Side-chain changes in an antibody Fv designed against an Ignisphaera NifU family protein

The surface covered by the antibody on this NifU family protein from Ignisphaera comprised one face of a helix, neighboring strands and a short loop, with hydrophobic side chains lying among charged ones. All structures and effects on binding were computed, not measured.

Target sequence: MYRDNKFKLSYNEIKKALSNAEELYNRYRSPEAISKVVKVDGDKITVLFEGHFCKSCGVNDWIEDFKYILSDIGIEAEIIDIIEPSDVDAFWRIGVFKLKNIIYNKR

Starting Fv: VH: QVQLQQSGPRLVRPSQTLSLTCAISGDSVTNDDYAWSWIRQSPSRGLEWLGRTYYKSKWKDDYAVSVKSRITVNPDTSRNQFTLQLNSVTPEDTALYYCARTPQYRVGTPTSIEYWGQGTLVTVSS VL: QSALTQPASVSGSPGQSITISCTGTSSDIGAGLGVSWYQQHPDKAPKVLLYEVSKRPSGVSSRFSGSKSGNTASLTISGLQAEDQADYHCSSLSVSLKYVFGGGTKLTVL

Predicted structure:
């Protein structure tokens, strides 16, 4: 069932933490960027970013901000992929993050 | 062990509302790992996902653009079921309708649609 | 009008291999959140053959394999058998978080 337990959080705790990270990101970055956690697969999470930031400078910094939000709530992660649309008129990016040594945050 | 059992009328007149019910056993409609979807199949359009209802902090709905103005999917927690209402039907709504448990895309579940109801062929005709 | 494009029909002889394509946009396939394939026999609900491009559920033969390149996913059936005669559907969970389907492919085993 589970591959191993390198994360110190239960399934439900990870689910809640990612929801909190999504809300926190959106509080500080909308309307320019809105994040949505769209998939959790083992130690990898997939996050959709939508917004006008796609047409500005520093697009990767907007995606990296999700990593820093995770860190603020006790989750260490690294970006392992950034997926860009092939359609020139699309306003989205996908960030794939690998969860590292999760530090449970009781706050 | 999850089973989805459909019920509802099989003949609906044009301009009326198509209503179907899907009863769930082996799971709960409130299970927030999943969404509860309606999918239809016709010779001209093949399989077509219509919409879903699911719980995420509150009840939420997502609908396909093609039916968004006419569709409602509702949970019924007391009966452990969910319903489809499709308003103002035309003969183009004639199809085999399925309910399905679809993953809530966000956490821990494959994106495939593993559990389907038995199907209800609904004919829209005068 | 299907969001994903599949060939309408394909045929093969017992023992041969066939491949069914499924093409969409980057939002639907290329960056989509998981491509699945369904087998449907007459008067039956679709049954999952593959999910997340290439993964097989328990009980599905290793004769069924899948791949994705760019905006095109592929289902390969090796060692065709008479029971493989069915309709085959691809689907994806789009980046919009809505399911999209192909128009279906009728496989005839000759």
């Amino acid at each position: 069932m589970y591959r191993d337990n390198k994360f110190k959080l239960s399934y439900n705790e990870i689910k809640k933490a990612l929801s909190n990270a999504e809300e926190l990101y959106n509080r500080y970055r909308s309307p320019e960027a809105i994040s949505k956690v769209v998939k959790v697969d083992g130690d990898k999470i997939t996050v959709l970013f939508e917004g006008h930031f796609c047409k500005s400078c520093g697009v990767n910094d907007w995606i990296e901000d999700f990593k820093y939000i995770l860190s603020d709530i006790g989750i260490e992660a690294e970006i392992i992929d950034i997926i860009e649309p092939s359609d020139v008129d699309a306003f989205w990016r996908i960030g794939v993050f690998k969860l590292k040594n999760i530090i449970y945050n009781k706050r | 062990q999850v089973q989805l059992q459909q019920s509802g009328p099989r003949l609906v007149r044009p301009s009326q509302t198509l209503s179907l019910t899907c009863a769930i056993s082996g799971d709960s409609v409130t299970n927030d790992d999943y969404a509860w979807s309606w999918i239809r199949q016709s010779p001209s359009r093949g399989l077509e996902w219509l919409g879903r209802t699911y719980y995420k902090s509150k009840w939420k709905d997502d609908y396909a653009v093609s039916v968004k103005s006419r569709i409602t999917v509702n949970p019924d927690t007391s009966r452990n079921q969910f319903t489809l209402q499709l308003n103002s039907v035309t003969p183009e709504d004639t199809a085999l309708y399925y309910c399905a448990r679809t993953p809530q895309y966000r956490v821990g579940t494959p994106t495939s649609i593993e559990y389907w109801g038995q199907g209800t062929l609904v004919t829209v005709s005068s | 009008q299907s969001a994903l494009t599949q060939p309408a029909s394909v045929s093969g002889s017992p023992g041969q291999s066939i491949t069914i394509s499924c093409t969409g946009t980057s939002s639907d396939i290329g960056a989509g959140l998981g491509v699945s394939w369904y087998q449907q026999h007459p008067d039956k609900a679709p049954k999952v053959l593959l999910y997340e491009v290439s993964k097989r559920p328990s009980g599905v033969s290793s004769r069924f394999s899948g791949s994705k390149s760019g905006n095109t996913a592929s289902l390969t059936i090796s060692g065709l058998q008479a029971e493989d005669q069915a309709d085959y559907h691809c689907s994806s969970l789009s980046v919009s978080l809505k399911y999209v389907f192909g128009g279906g492919t009728k496989l005839t085993v000759l």

Antibody residues carry H: or L: for the heavy or light chain, and target residues have no prefix. Numbering is sequential along each chain and follows no antibody scheme.

At the start, the heavy chain formed salt bridges with helix residues K15 and E22, while CDR-H3 lay against Y11, V38 and V40. The light chain covered the strands around V38 and W92. Each variant was compared with the parent sequence, meaning the best design up to that point.

L:S27→R, in CDR-L1, was predicted to weaken binding. The serine had been hydrogen-bonded to W92, and the variant could not be placed reliably on the target. A long, charged side chain may have fitted poorly where a small hydroxyl had served. Serine was retained.

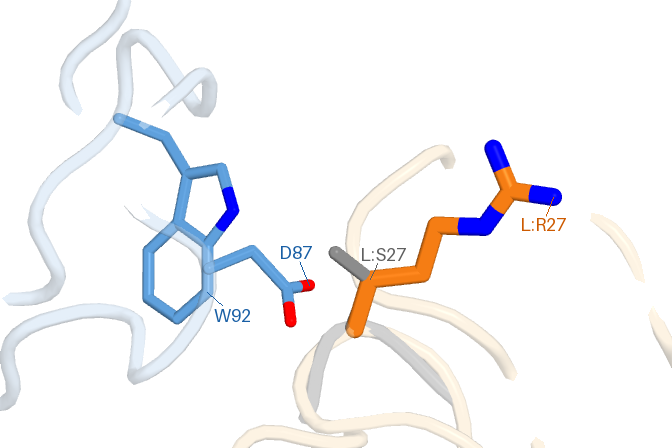
L:S27→R near D87 and W92, with the variant overlaid on the parent pose, the old side chain in gray, the new one in orange and target residues in blue. These views use one predicted model apiece and draw its polar contacts as dashes; only those that persist from model to model count as bonds in the text.

H:Y105→M, in CDR-H3, was computed to be neutral and was not adopted. Methionine preserved the tyrosine's packing against V38 and added a main-chain hydrogen bond with K39, but H:D33 lost its hold on Y11. The gain and loss may have offset each other.

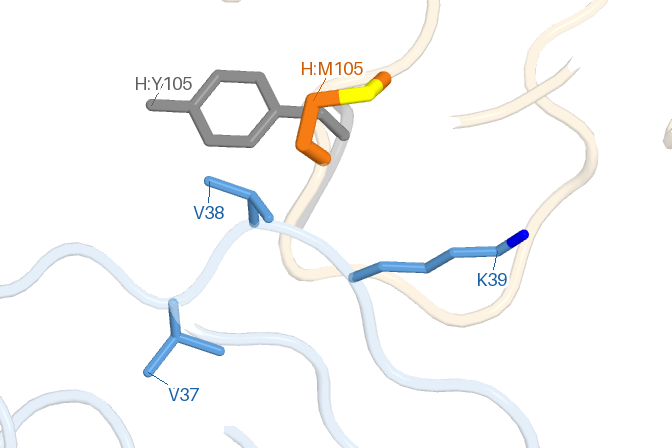
H:Y105→M beside V37, V38 and K39.

The pair H:D33→S + H:Y105→L was expected to reduce affinity and was discarded. In CDR-H1, the aspartate had engaged Y11 and formed a salt bridge with K15, while the tyrosine had rested on V38. No dependable model of the complex emerged. Losing the negative charge opposite K15 was a plausible cause, although the changes were not separated.

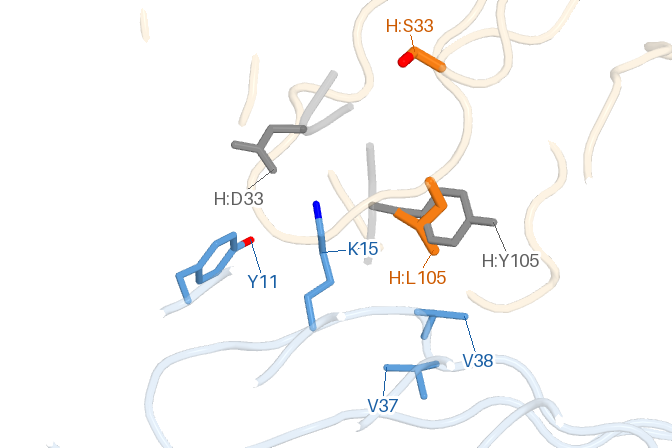
H:D33→S + H:Y105→L with Y11, K15, V37 and V38.

H:V107→W + H:G108→I, both in CDR-H3, was predicted to improve binding. Valine had contacted Y11 and V40, whereas tryptophan kept V40 and reached K15 and L18 on the helix. Isoleucine found no stable partner, and the main-chain hydrogen bonds of both original residues disappeared, as did the H:D33 contacts with Y11. Greater hydrophobic burial against the helix may have outweighed these losses, but neither change could be credited alone. This variant became the parent sequence.

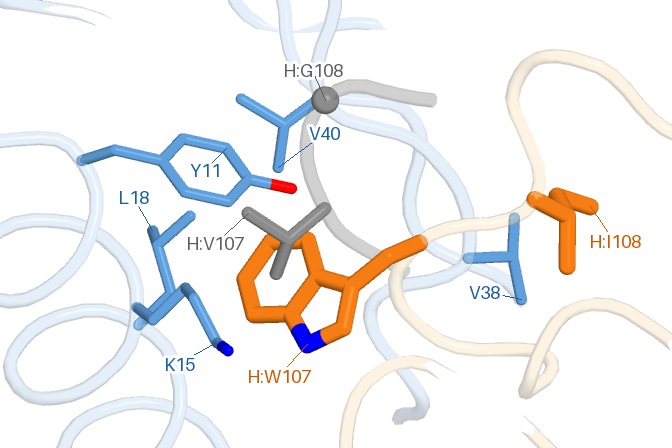
H:V107→W + H:G108→I among Y11, K15, L18, V38 and V40.

Introducing H:Y105→D + H:W107→E was computed to be unfavorable, and the parent sequence stood. The binding mode became uncertain. Both aromatic rings had given way to carboxylates, which would probably be costly to bury near L18, V38 and V40, even with K15 close by.

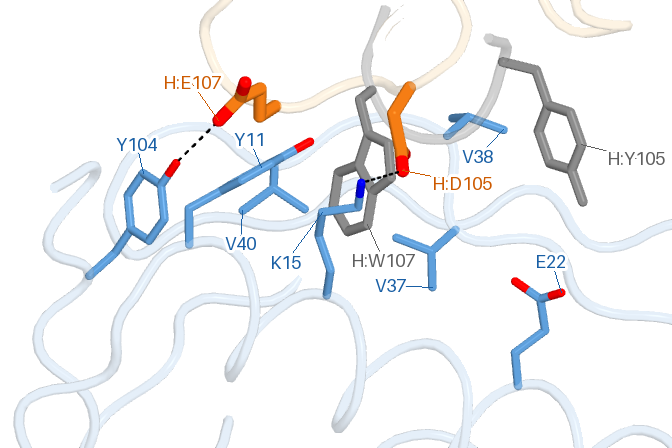
H:Y105→D + H:W107→E with target residues including K15, E22, V38 and V40.

In CDR-L3, L:V95→F was predicted to impair binding severely. Valine had sat against W92, and no convincing arrangement was found with phenylalanine. The site may have lacked room for a rigid ring, however well matched in hydrophobicity. Valine stayed.

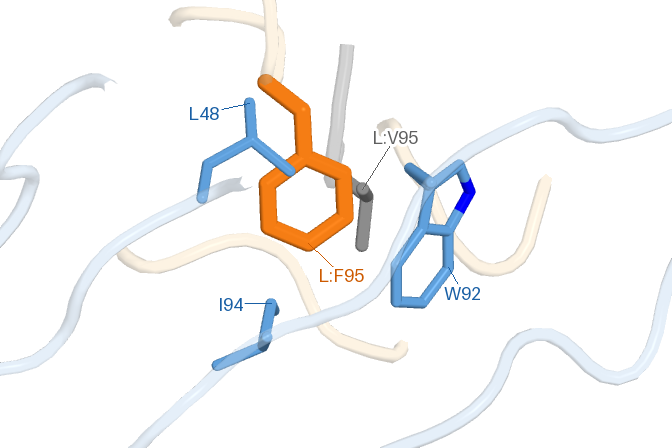
L:V95→F beside L48, W92 and I94.

H:R106→I, in CDR-H3, was expected to enhance affinity greatly. Arginine had made a salt bridge with E22 and a hydrogen bond to S19, while isoleucine only grazed V38. Elsewhere, H:W107 gained a main-chain hydrogen bond with V40, H:D33 recovered its contacts with Y11, and H:Y105 left V38. The isoleucine's own contact could hardly explain the gain, which suggested that releasing the arginine from the helix let the loop settle better along the strand. The change was carried forward.

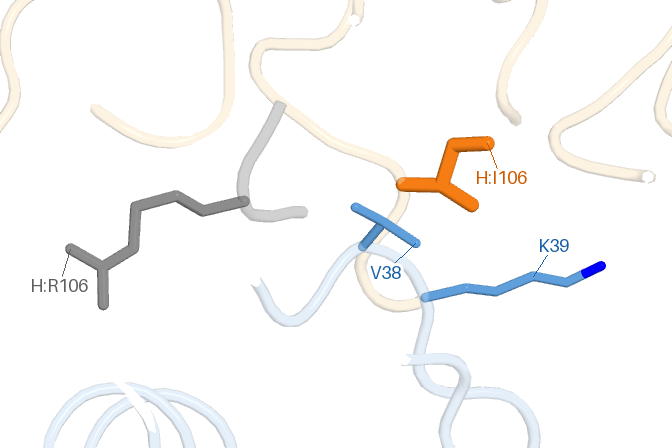
H:R106→I near V38 and K39, with the previous binder overlaid on the new pose.

H:Y105→I + L:A31→V was computed to be strongly unfavorable and was dropped. The heavy-chain position switched its contact from K36 to K15, and the CDR-L1 valine added I83 to the alanine's contact with W92. However, H:W107 lost its main-chain bond with V40, H:D33 its packing against Y11, and H:I108 its contact with target Y104. The new contacts may have come at the cost of displacing CDR-H3.

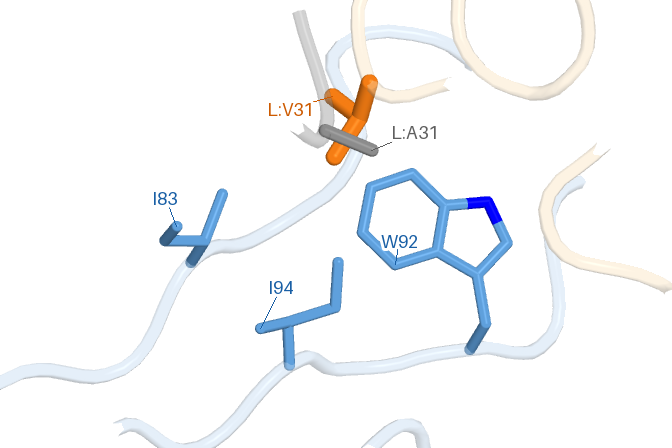
L:A31→V beside I83, W92 and I94.

With H:Y105→L + L:K55→R, predicted binding was essentially unchanged. Leucine gave up K36 and merely brushed V37 and V38. In CDR-L2, arginine turned a marginal contact with D41 into a salt bridge, and the L:G32 backbone gained a hydrogen bond to K39. These gains were apparently balanced by loss of the bond between H:W107 and V40 and of H:I108 packing against Y11 and V40. Neither change was kept.

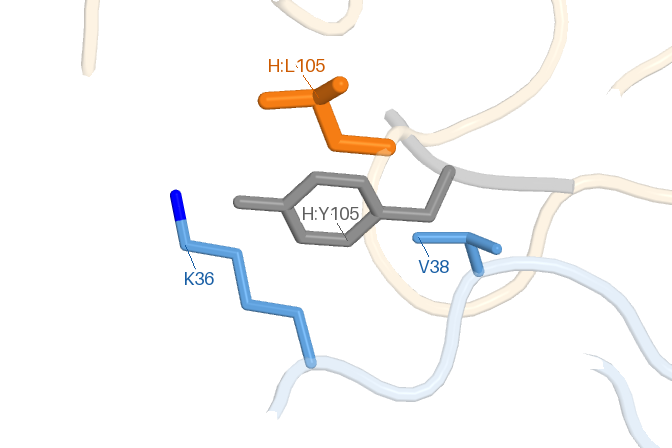
H:Y105→L near K36 and V38.

The combination H:Y105→I + H:W107→L was predicted to strengthen binding and became the parent sequence. Leucine retained the tryptophan's contacts with K15, L18 and V37, but its main-chain hydrogen bond went to V37 instead of V40. Isoleucine left K36 and lay only lightly against V38. H:P110 gained contact with D41 and L:G32 bonded to K39, while H:I108 lost packing against V40 and target Y104. The smaller side chains may have helped the loop align with the strand. Because H:Y105→I was tolerated here, L:A31→V became the likelier cause of the earlier penalty, although the backgrounds differed.

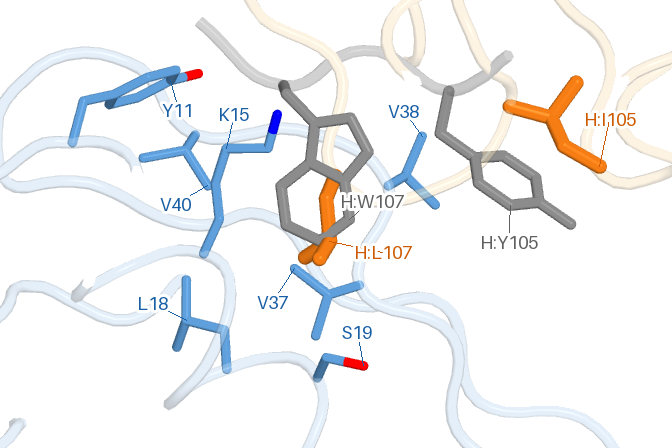
H:Y105→I + H:W107→L with target residues including K15, L18, V37 and V38.

A large loss of affinity was expected from H:L107→P, which was rejected. Proline contacted Y11 and K15 but lost L18, V37 and the main-chain bond. H:P110 also separated from D41, and L:S26 no longer packed against P85 and S86. Proline restricts the backbone and lacks an amide hydrogen, so it probably distorted the loop where it met the strand.

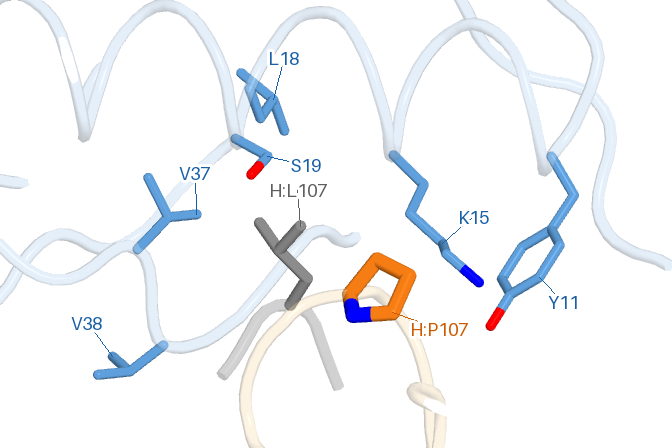
H:L107→P with target residues including Y11, K15, L18 and V37.

At the same position, H:L107→V was computed to have little effect, so leucine remained. Valine gave up the packing against K15, L18 and V37 but formed a main-chain bond with V40. H:I108 regained packing against V40 as H:P110 lost D41. The loop seemed able to compensate for less helix contact by pairing differently with the strand.

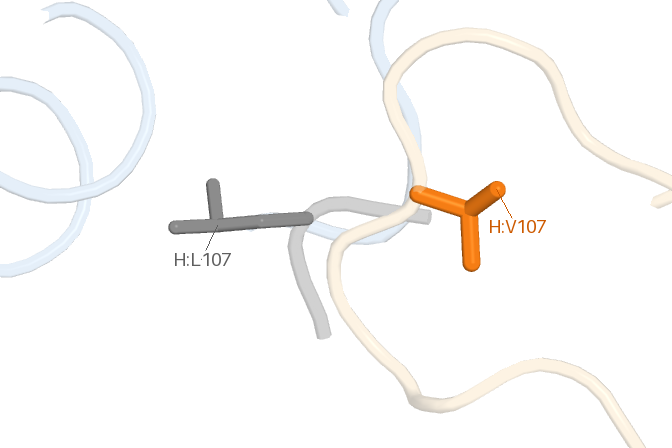
H:L107→V, with the previous binder overlaid on the new pose and no target residue near enough to be drawn.

L:L97→I, in CDR-L3, was predicted to weaken binding markedly and was not retained. Both isomers contacted K36 and V38, so the local contacts did not explain the result. Farther away, H:I108 gained target Y104, but packing was lost between H:P110 and D41 and between L:S26 and the P85–S86 loop. Branching nearer the backbone may have altered how the Fv was seated.

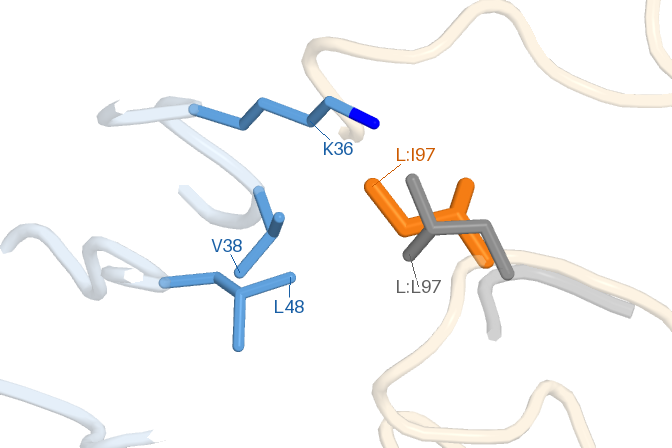
L:L97→I beside K36, V38 and L48.

For H:I108→M + L:L97→H, the computed effect was highly unfavorable, and the parent sequence was kept. Methionine reached Y11, I14, K15 and V40 but lacked the isoleucine's main-chain bonds with V38 and V40. The more polar histidine held V38 and lost K36. H:I105 gained K36 and L:V95 gained I94, while H:P110, L:S26 and L:G32 each lost an interaction. Added side-chain packing apparently did not make up for the losses, though either change could have been responsible.

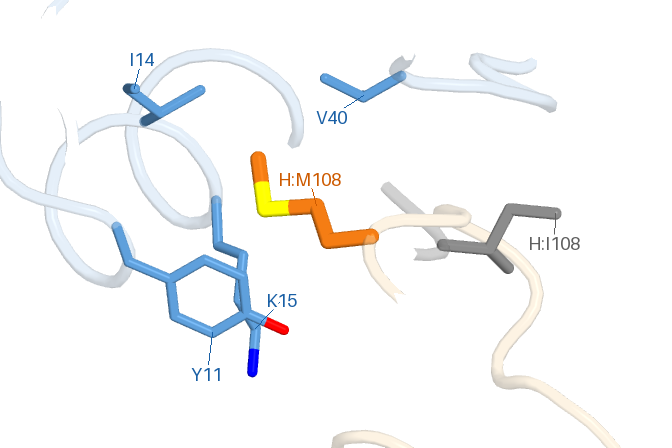
H:I108→M among Y11, I14, K15 and V40, with the previous binder overlaid on the new pose.

H:I105→K + H:I108→T was expected to reduce affinity sharply and was set aside. Lysine lost the slight contact with V38 and found no lasting partner, while threonine lost the main-chain bonds with V38 and V40 and only skimmed K15. The Fv shifted, gaining some packing at V38 and K39 but losing contacts at D41, P85 and S86. The shift also brought H:K56 close to K36, where like-charge repulsion may have added to the penalty.

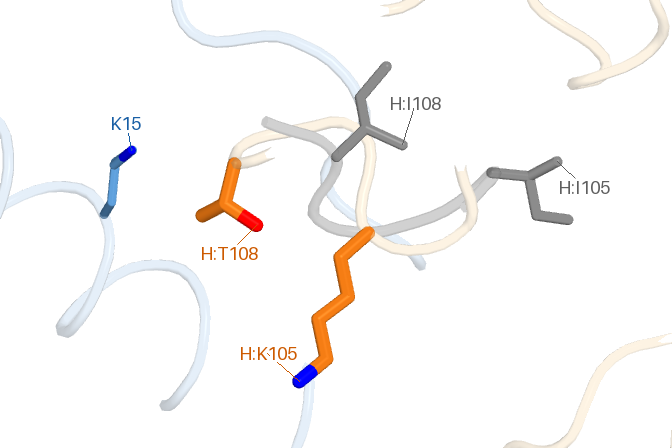
H:I105→K + H:I108→T near K15, with the previous binder overlaid on the new pose.

The best design overall carried H:Y105→I + H:R106→I + H:V107→L + H:G108→I, with the light chain unchanged. It was predicted to bind far better than the starting Fv, and its interface was modelled with moderate confidence.

Final Fv: VH: QVQLQQSGPRLVRPSQTLSLTCAISGDSVTNDDYAWSWIRQSPSRGLEWLGRTYYKSKWKDDYAVSVKSRITVNPDTSRNQFTLQLNSVTPEDTALYYCARTPQIILITPTSIEYWGQGTLVTVSS VL: QSALTQPASVSGSPGQSITISCTGTSSDIGAGLGVSWYQQHPDKAPKVLLYEVSKRPSGVSSRFSGSKSGNTASLTISGLQAEDQADYHCSSLSVSLKYVFGGGTKLTVL

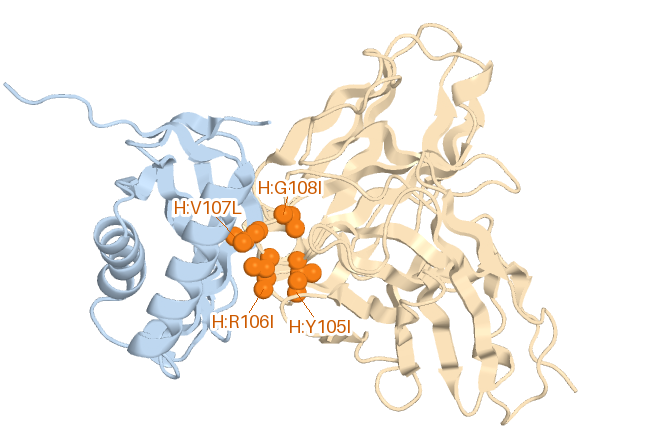
The final complex, with the target in pale blue, the binder in pale orange and side chains that differ from the start as orange spheres.

Taken together, the predictions favored a hydrophobic CDR-H3 whose backbone paired with the target strand from V37 to V40. At H:107, leucine fitted against K15, L18 and V37, and valine served about equally well. Isoleucine at H:108 supported main-chain bonds with V38 and V40, and at H:106 it was much preferred to arginine despite the lost salt bridge. H:105 appeared to accept several nonpolar side chains. Around this core, H:T109 engaged Y11, and complementary charges paired H:D33 with K15, L:E52 with K39 and L:K55 with D41.

On the light chain, the predictions favored compact residues around W92, namely L:S27, L:A31 and L:V95, and leucine at L:97 against K36 and V38. They disfavored added bulk near W92, proline at H:107 and even the conservative change to isoleucine at L:97. Charged or polar replacements at H:105, H:107 and H:108 also fared poorly, although these were examined only in pairs.